Side-chain edits to a minibinder against a tyrosine recombinase domain

An isoleucine on one helix of the target forms a meeting point for side chains from all three helices of the starting binder. The target is a Tyr recombinase domain-containing protein from Alphaproteobacteria, and its partner is a 69-residue minibinder.

Target sequence: MKAPLLNDTEFDTVFAHIETMKRPAHYRLLLLLCRDLGLRPIELARLESNWFRGGELRIPHGQSKRKRPRSIMVSPAIMEALEAHMQGRTGRVFLNQQGEAMLPSLISDSIRRLFKQAGIQASCYSGRRTLATRLVEKNVNILTIQSILGHSNPMTTLAYCEVTPEMQRAALFG

Starting binder: DDEEDEEEFAEFVEILVLKHGKNGEEYLASALEDNRAHGERILGSAEAVDRYLALFERLFREEMRRRAQ

Co-folded model of the target and the binder:
Amino acid sequence: MKAPLLNDTEFDTVFAHIETMKRPAHYRLLLLLCRDLGLRPIELARLESNWFRGGELRIPHGQSKRKRPRSIMVSPAIMEALEAHMQGRTGRVFLNQQGEAMLPSLISDSIRRLFKQAGIQASCYSGRRTLATRLVEKNVNILTIQSILGHSNPMTTLAYCEVTPEMQRAALFG
Amino acid sequence: DDEEDEEEFAEFVEILVLKHGKNGEEYLASALEDNRAHGERILGSAEAVDRYLALFERLFREEMRRRAQ
Repeated sequence: MKAPLLNDTEFDTVFAHIETMKRPAHYRLLLLLCRDLGLRPIELARLESNWFRGGELRIPHGQSKRKRPRSIMVSPAIMEALEAHMQGRTGRVFLNQQGEAMLPSLISDSIRRLFKQAGIQASCYSGRRTLATRLVEKNVNILTIQSILGHSNPMTTLAYCEVTPEMQRAALFG
Repeated sequence: DDEEDEEEFAEFVEILVLKHGKNGEEYLASALEDNRAHGERILGSAEAVDRYLALFERLFREEMRRRAQ
């Protein structure tokens, strides 16, 4: 089943629900990353705090599906949410109850449960699909959209060339 | 891994077809022209651009046909 698209009202409903939960900073960061950056569960599981610098998330070589580093512009809201979540800690962003890196399956399940608690049937892929739709609505070049989403090129073994910060800024904020 | 990317690529094409509706052929022609002009910068070779756009065009037309049913 395809992940459903979500509108702004549905996201607002989930954000409002998050503020009633025991760990609002944790879920707020998780939802922002899904909505605004479209990260997959494996990518979320691997995030390190020092990859976020100067309004940018820089995913190192070998930590994404691409052969080159992936760079994504991040909003002040994401940086605030990261700071609130980490509370001075550095290292792996998402930890389980034992203080270990969360497995991708646990992240995926947590996001699905979050949506369900807010009365919405959705997943992290709903955020990713919604981001793709937003970029299409802004008439962003199709190859730029694929680079932002971190897709491998399906017809070649060549890694995507890195999208410049200027191209990302135009697509995400312009 | 390649299968996940192919599924997401097909889903991406679906999003584009839904967005453009009955203007799909007009959009497709424009997208192909734009990406032939600029896609080498992103994909690293003209050959990669040609292969990508051939697949994109095929999948786009297939999706348009499916939606017309």

That isoleucine, Ile142, lies in a nonpolar patch with the target's Val136, Leu143 and Ile145, while a basic region meets the binder's acidic N-terminal end. All structures and effects on binding here are a model's plausible estimates, not measurements. Each trial edits the best binder so far, called the reference, and is compared with it.

The first trial puts methionine in place of Asn35, and predicted binding is about the same. This second-helix asparagine hydrogen-bonds to the target's Asn141 and rests against Ile142 and Leu143, whereas methionine only grazes Ile142. New contacts elsewhere may offset the loss.

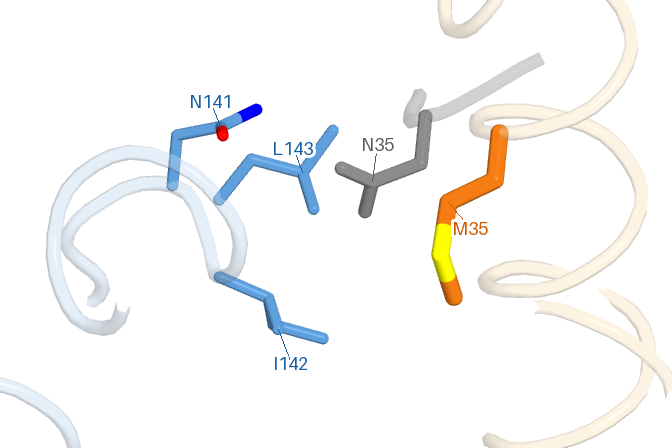
Methionine (orange) in place of Asn35 (gray), with target residues Asn141, Ile142 and Leu143 (blue). The close-ups each come from a single predicted structure, whose polar contacts are dashed; the text goes by what most predictions agree on, which may be fewer bonds.

With tryptophan in place of Arg51, on the third helix, predicted binding hardly changes. The ring lies against the target's Asn153, Pro154 and Met155, a loop that arginine only brushes. Contacts with target Asn141, Tyr160 and Cys161 disappear, perhaps cancelling the gain.

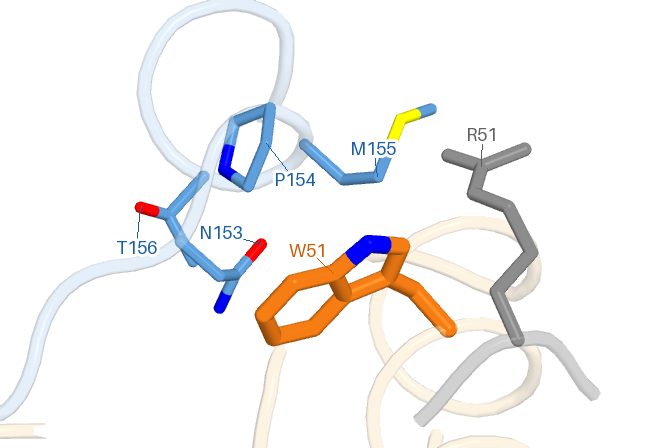
Tryptophan in place of Arg51, beside target residues Asn153 to Thr156.

Phenylalanine in place of Tyr52 also leaves predicted binding level. Either ring reaches from the third helix to the target's Ile142, Leu143 and Pro154, so the hydroxyl appears dispensable.

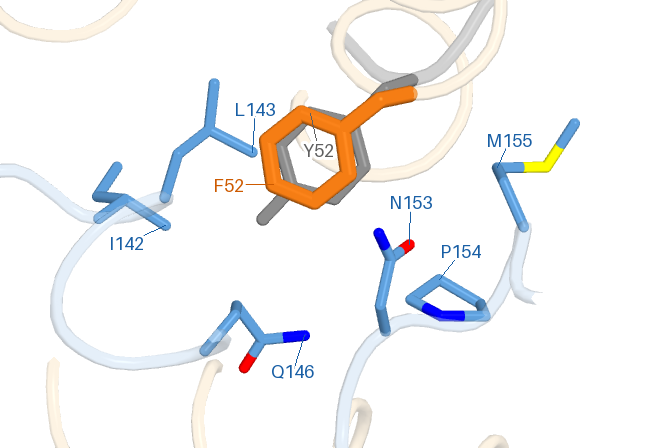
Phenylalanine in place of Tyr52, with target Ile142, Leu143 and Pro154.

Leucine in place of Phe12, on the first helix, makes predicted binding far stronger. Phenylalanine touches the target's Val136, Ile142, Ile145 and Gln146; leucine keeps only the isoleucines, and the binder shifts position. The smaller, still nonpolar side chain may let the helix seat better despite touching less. This design becomes the reference.

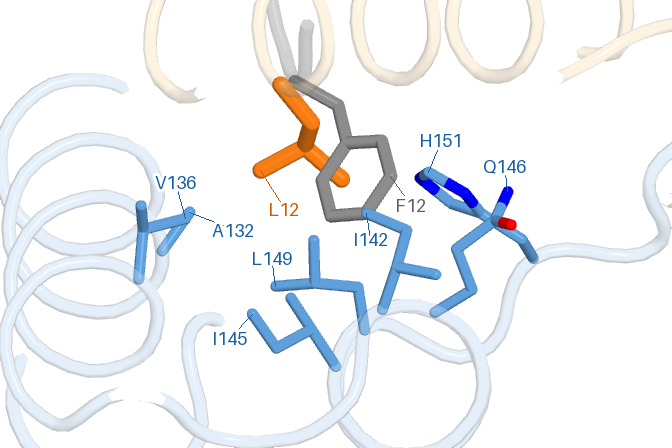
Leucine in place of Phe12, among target Val136, Ile142, Ile145 and Gln146.

Phenylalanine in place of Tyr52, tried on the new reference, again makes little difference to predicted binding. Here tyrosine has a hydrogen bond to the target's Gln146, which the edit removes. The ring's contact with target Ile142 and Leu143 persists and seems to matter more.

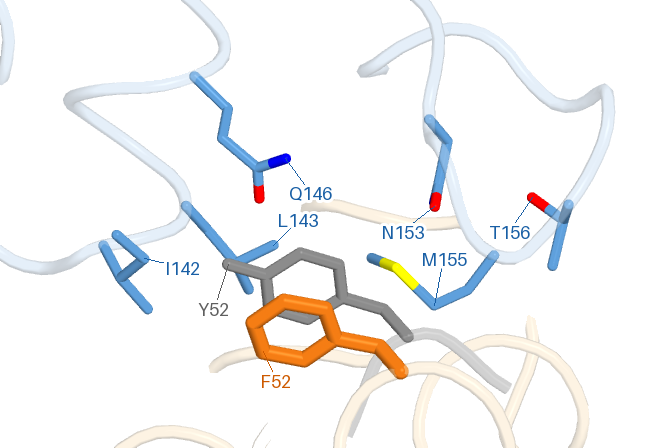
Phenylalanine in place of Tyr52, with target Ile142, Leu143 and Gln146.

With aspartate in place of Leu16, predicted binding is weaker. Leucine, on the first helix, covers the target's Val136, which aspartate scarcely reaches, and the binder's Lys19 loses its hydrogen bonds to target Asn139 and the Val136 backbone. A short, charged side chain is probably a poor partner for this nonpolar surface.

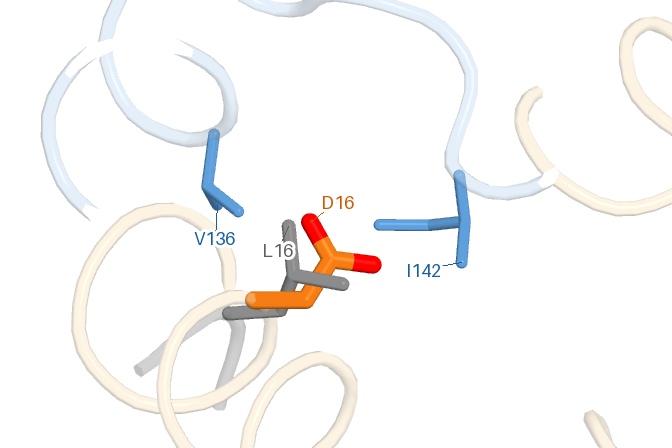
Aspartate in place of Leu16, near target Val136 and Ile142.

Arginine in place of Leu12 gives far weaker predicted binding. Leucine sits against the target's Ile142 and Ile145, but the variant cannot be placed reliably. A long, charged side chain presumably cannot be buried there.

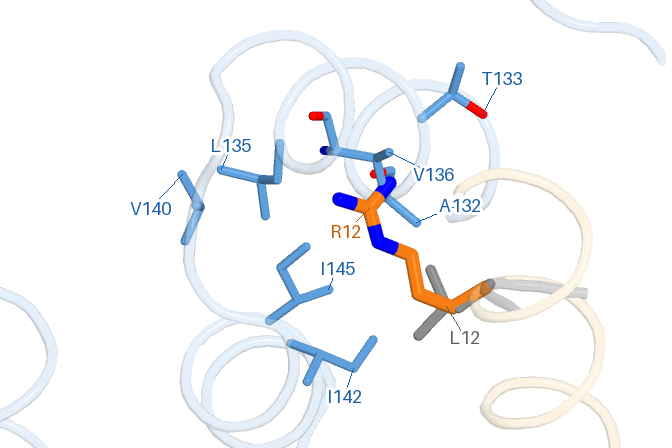
Arginine in place of Leu12, overlaid on the reference pose, with target Val136, Ile142 and Ile145.

Alanine in place of Ile42, on the second helix, weakens predicted binding. Isoleucine leans on the target's Leu143, while alanine only skims Cys161 and Glu162, suggesting that this position needs enough bulk to cover nonpolar surface.

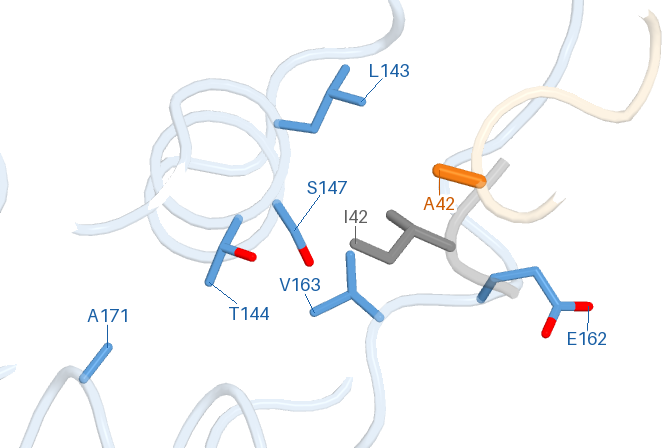
Alanine in place of Ile42, with target Leu143, Thr144 and Glu162.

With alanine in place of Asn35, predicted binding is much weaker. Contact with the target's Leu143 survives at this position, but the hydrogen bond to Asn141 goes, the binder moves, and its Leu43 parts from target Leu143. Methionine loses the same bond without penalty in the starting design, so the bond alone is an incomplete explanation; side-chain size or the changed reference may also matter.

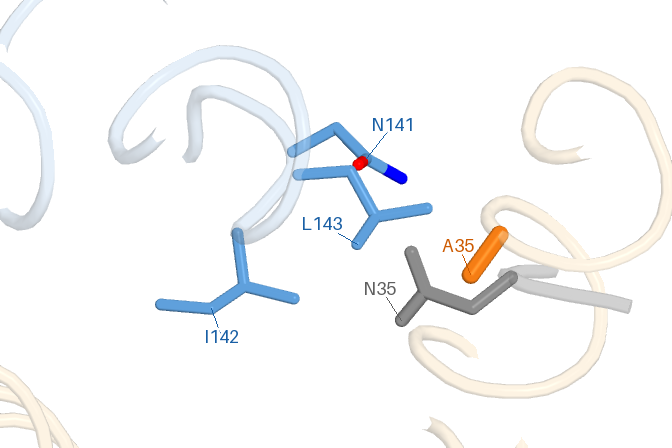
Alanine in place of Asn35, beside target Asn141, Ile142 and Leu143.

Phenylalanine in place of Leu55 leaves predicted binding much as it is. In this reference the third-helix leucine has no steady partner, and the ring reaches the target's Met155 to no evident benefit.

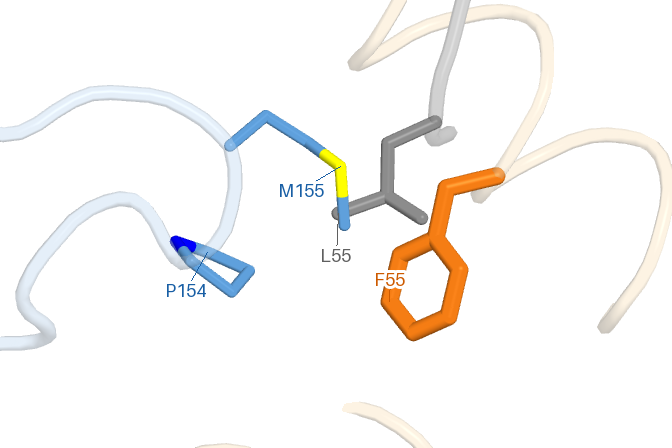
Phenylalanine in place of Leu55, near target Pro154 and Met155.

Leucine in place of Phe9 makes predicted binding far weaker. The first-helix ring lies against the target's Gln146, which leucine hardly reaches. The binder shifts, and its Glu8 no longer rests against target Arg128. The broad ring may help hold the helix in position, so an exchange that suits position 12 does not transfer one turn away.

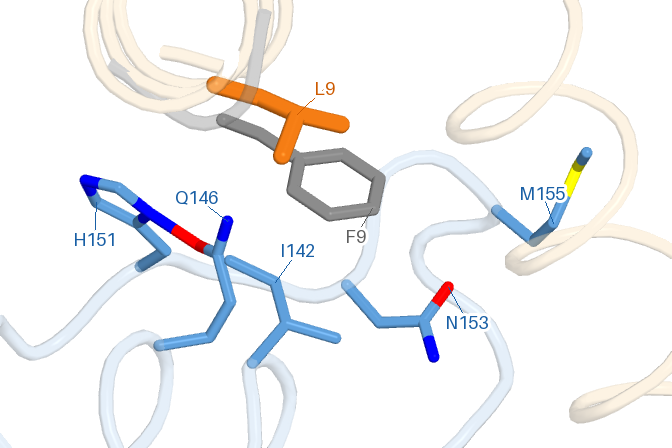
Leucine in place of Phe9, with target Ile142, Gln146 and His151.

With tyrosine in place of Ile42, predicted binding is stronger. Tyrosine keeps the contact with the target's Leu143 and extends to Thr144, Val163 and Met167. It also hydrogen-bonds to Thr144, while its backbone pairs with that of target Cys161. A large ring with a polar tip seems to suit this mixed surface, consistent with the cost of alanine here. The edit joins Leu12 in the reference.

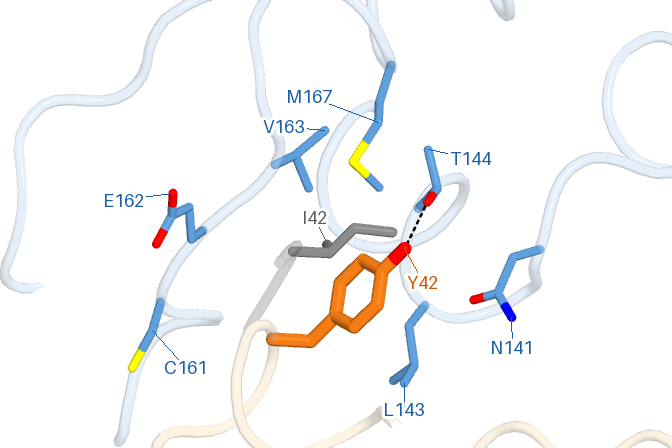
Tyrosine in place of Ile42, with target Leu143, Thr144, Cys161, Val163 and Met167.

Histidine in place of Leu12 leaves predicted binding far weaker. As with arginine, no dependable arrangement of the complex emerges. The likely reason is that a polar ring matches the target's Ile142 and Ile145 poorly.

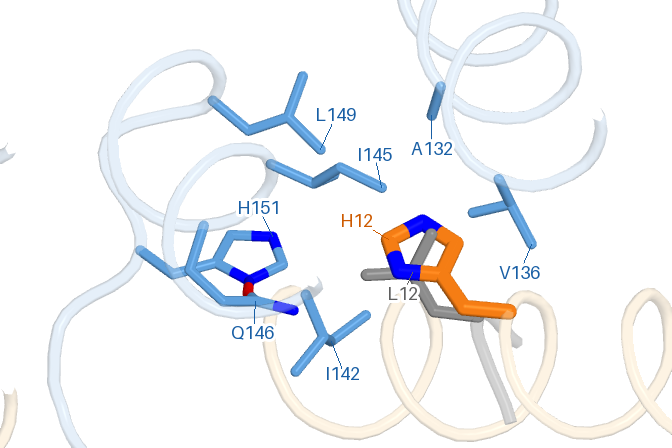
Histidine in place of Leu12, overlaid on the reference pose, with target Val136, Ile142 and Ile145.

Alanine in place of Leu16 greatly weakens predicted binding. Contact with the target's Val136 nearly vanishes, and the binder's Lys19 again loses its hydrogen bonds. Since both alanine and aspartate fare poorly, the common cause is probably the loss of leucine's nonpolar reach.

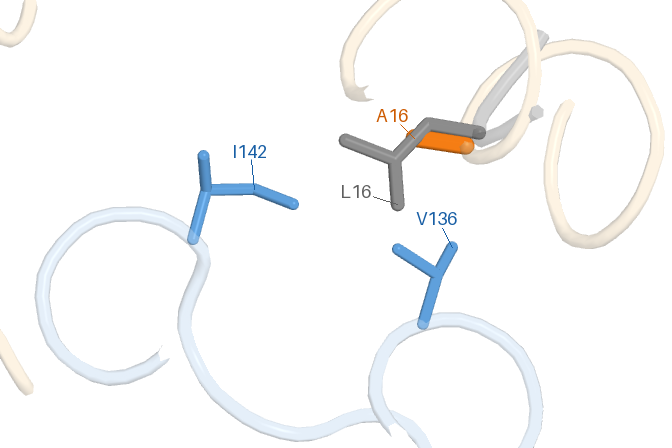
Alanine in place of Leu16, near target Val136 and Ile142.

With arginine in place of Leu55, predicted binding is essentially unchanged. Leucine now touches the target's Pro154 and Met155, and arginine keeps no lasting contact, so this packing appears to contribute little.

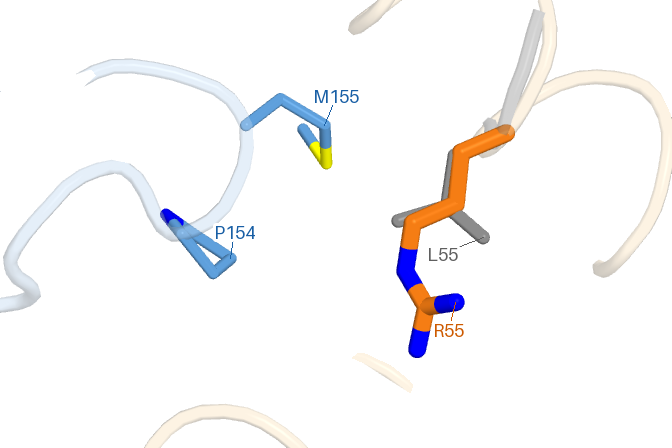
Arginine in place of Leu55, near target Pro154 and Met155.

Asparagine in place of His20, on the first helix, gives much weaker predicted binding. Neither residue steadily touches the target, so direct contacts do not explain the result. The binder's Tyr42 loses packing against target Thr144, and its Tyr52 and Leu55 leave target Pro154, which may signal an indirect effect.

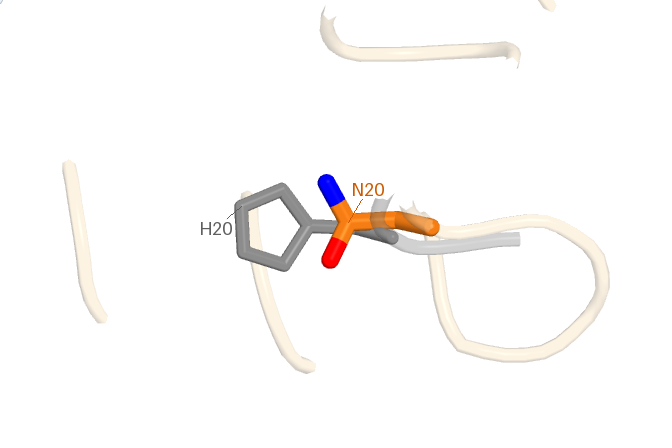
Asparagine in place of His20, with no target residue close enough to draw.

Phenylalanine in place of Arg41 also makes predicted binding far weaker. The backbone hydrogen bond from this second-helix position to the target's Glu162 is lost and the binder shifts. Its Tyr42 leaves target Val163 and Met167, and its Asp5 loses a salt bridge to target Lys65. Because phenylalanine has the same backbone groups, the side chain presumably acts by changing how the helix sits.

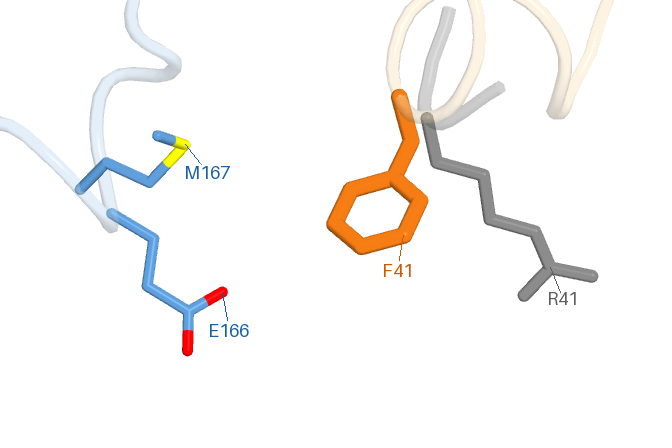
Phenylalanine in place of Arg41, with target Glu166 and Met167.

The best design overall carries leucine in place of Phe12 and tyrosine in place of Ile42. Its predicted binding is far stronger than that of the starting design, and its interface is modelled with moderate confidence.

Final binder: DDEEDEEEFAELVEILVLKHGKNGEEYLASALEDNRAHGERYLGSAEAVDRYLALFERLFREEMRRRAQ

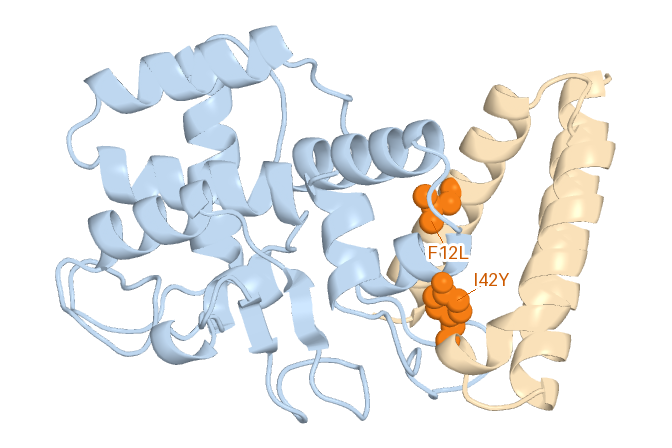
The final complex, with the target pale blue, the binder pale orange and the edited side chains, Leu12 and Tyr42, as orange spheres.

Against this target, the predictions favor a first helix with leucine at position 12 facing target Ile142 and Ile145, leucine at 16 covering Val136, and phenylalanine at 9 against Gln146. The binder's Glu4, Asp5, Glu8, Glu11 and Glu14 form salt bridges with the target's basic region, although no trial tests them. On the second helix, the predictions favor tyrosine at 42, spanning the surface from target Leu143 to Met167, and the retention of Asn35 and Arg41. The binder's His20 is also worth keeping, for reasons that remain unclear.

The third helix is more permissive: either tested ring serves at 52, and larger rings at 51 or 55 bring no predicted gain. The edits to avoid are polar, charged or aromatic side chains at 12, short ones at 16 or 42, alanine at 35, leucine at 9, asparagine at 20 and phenylalanine at 41.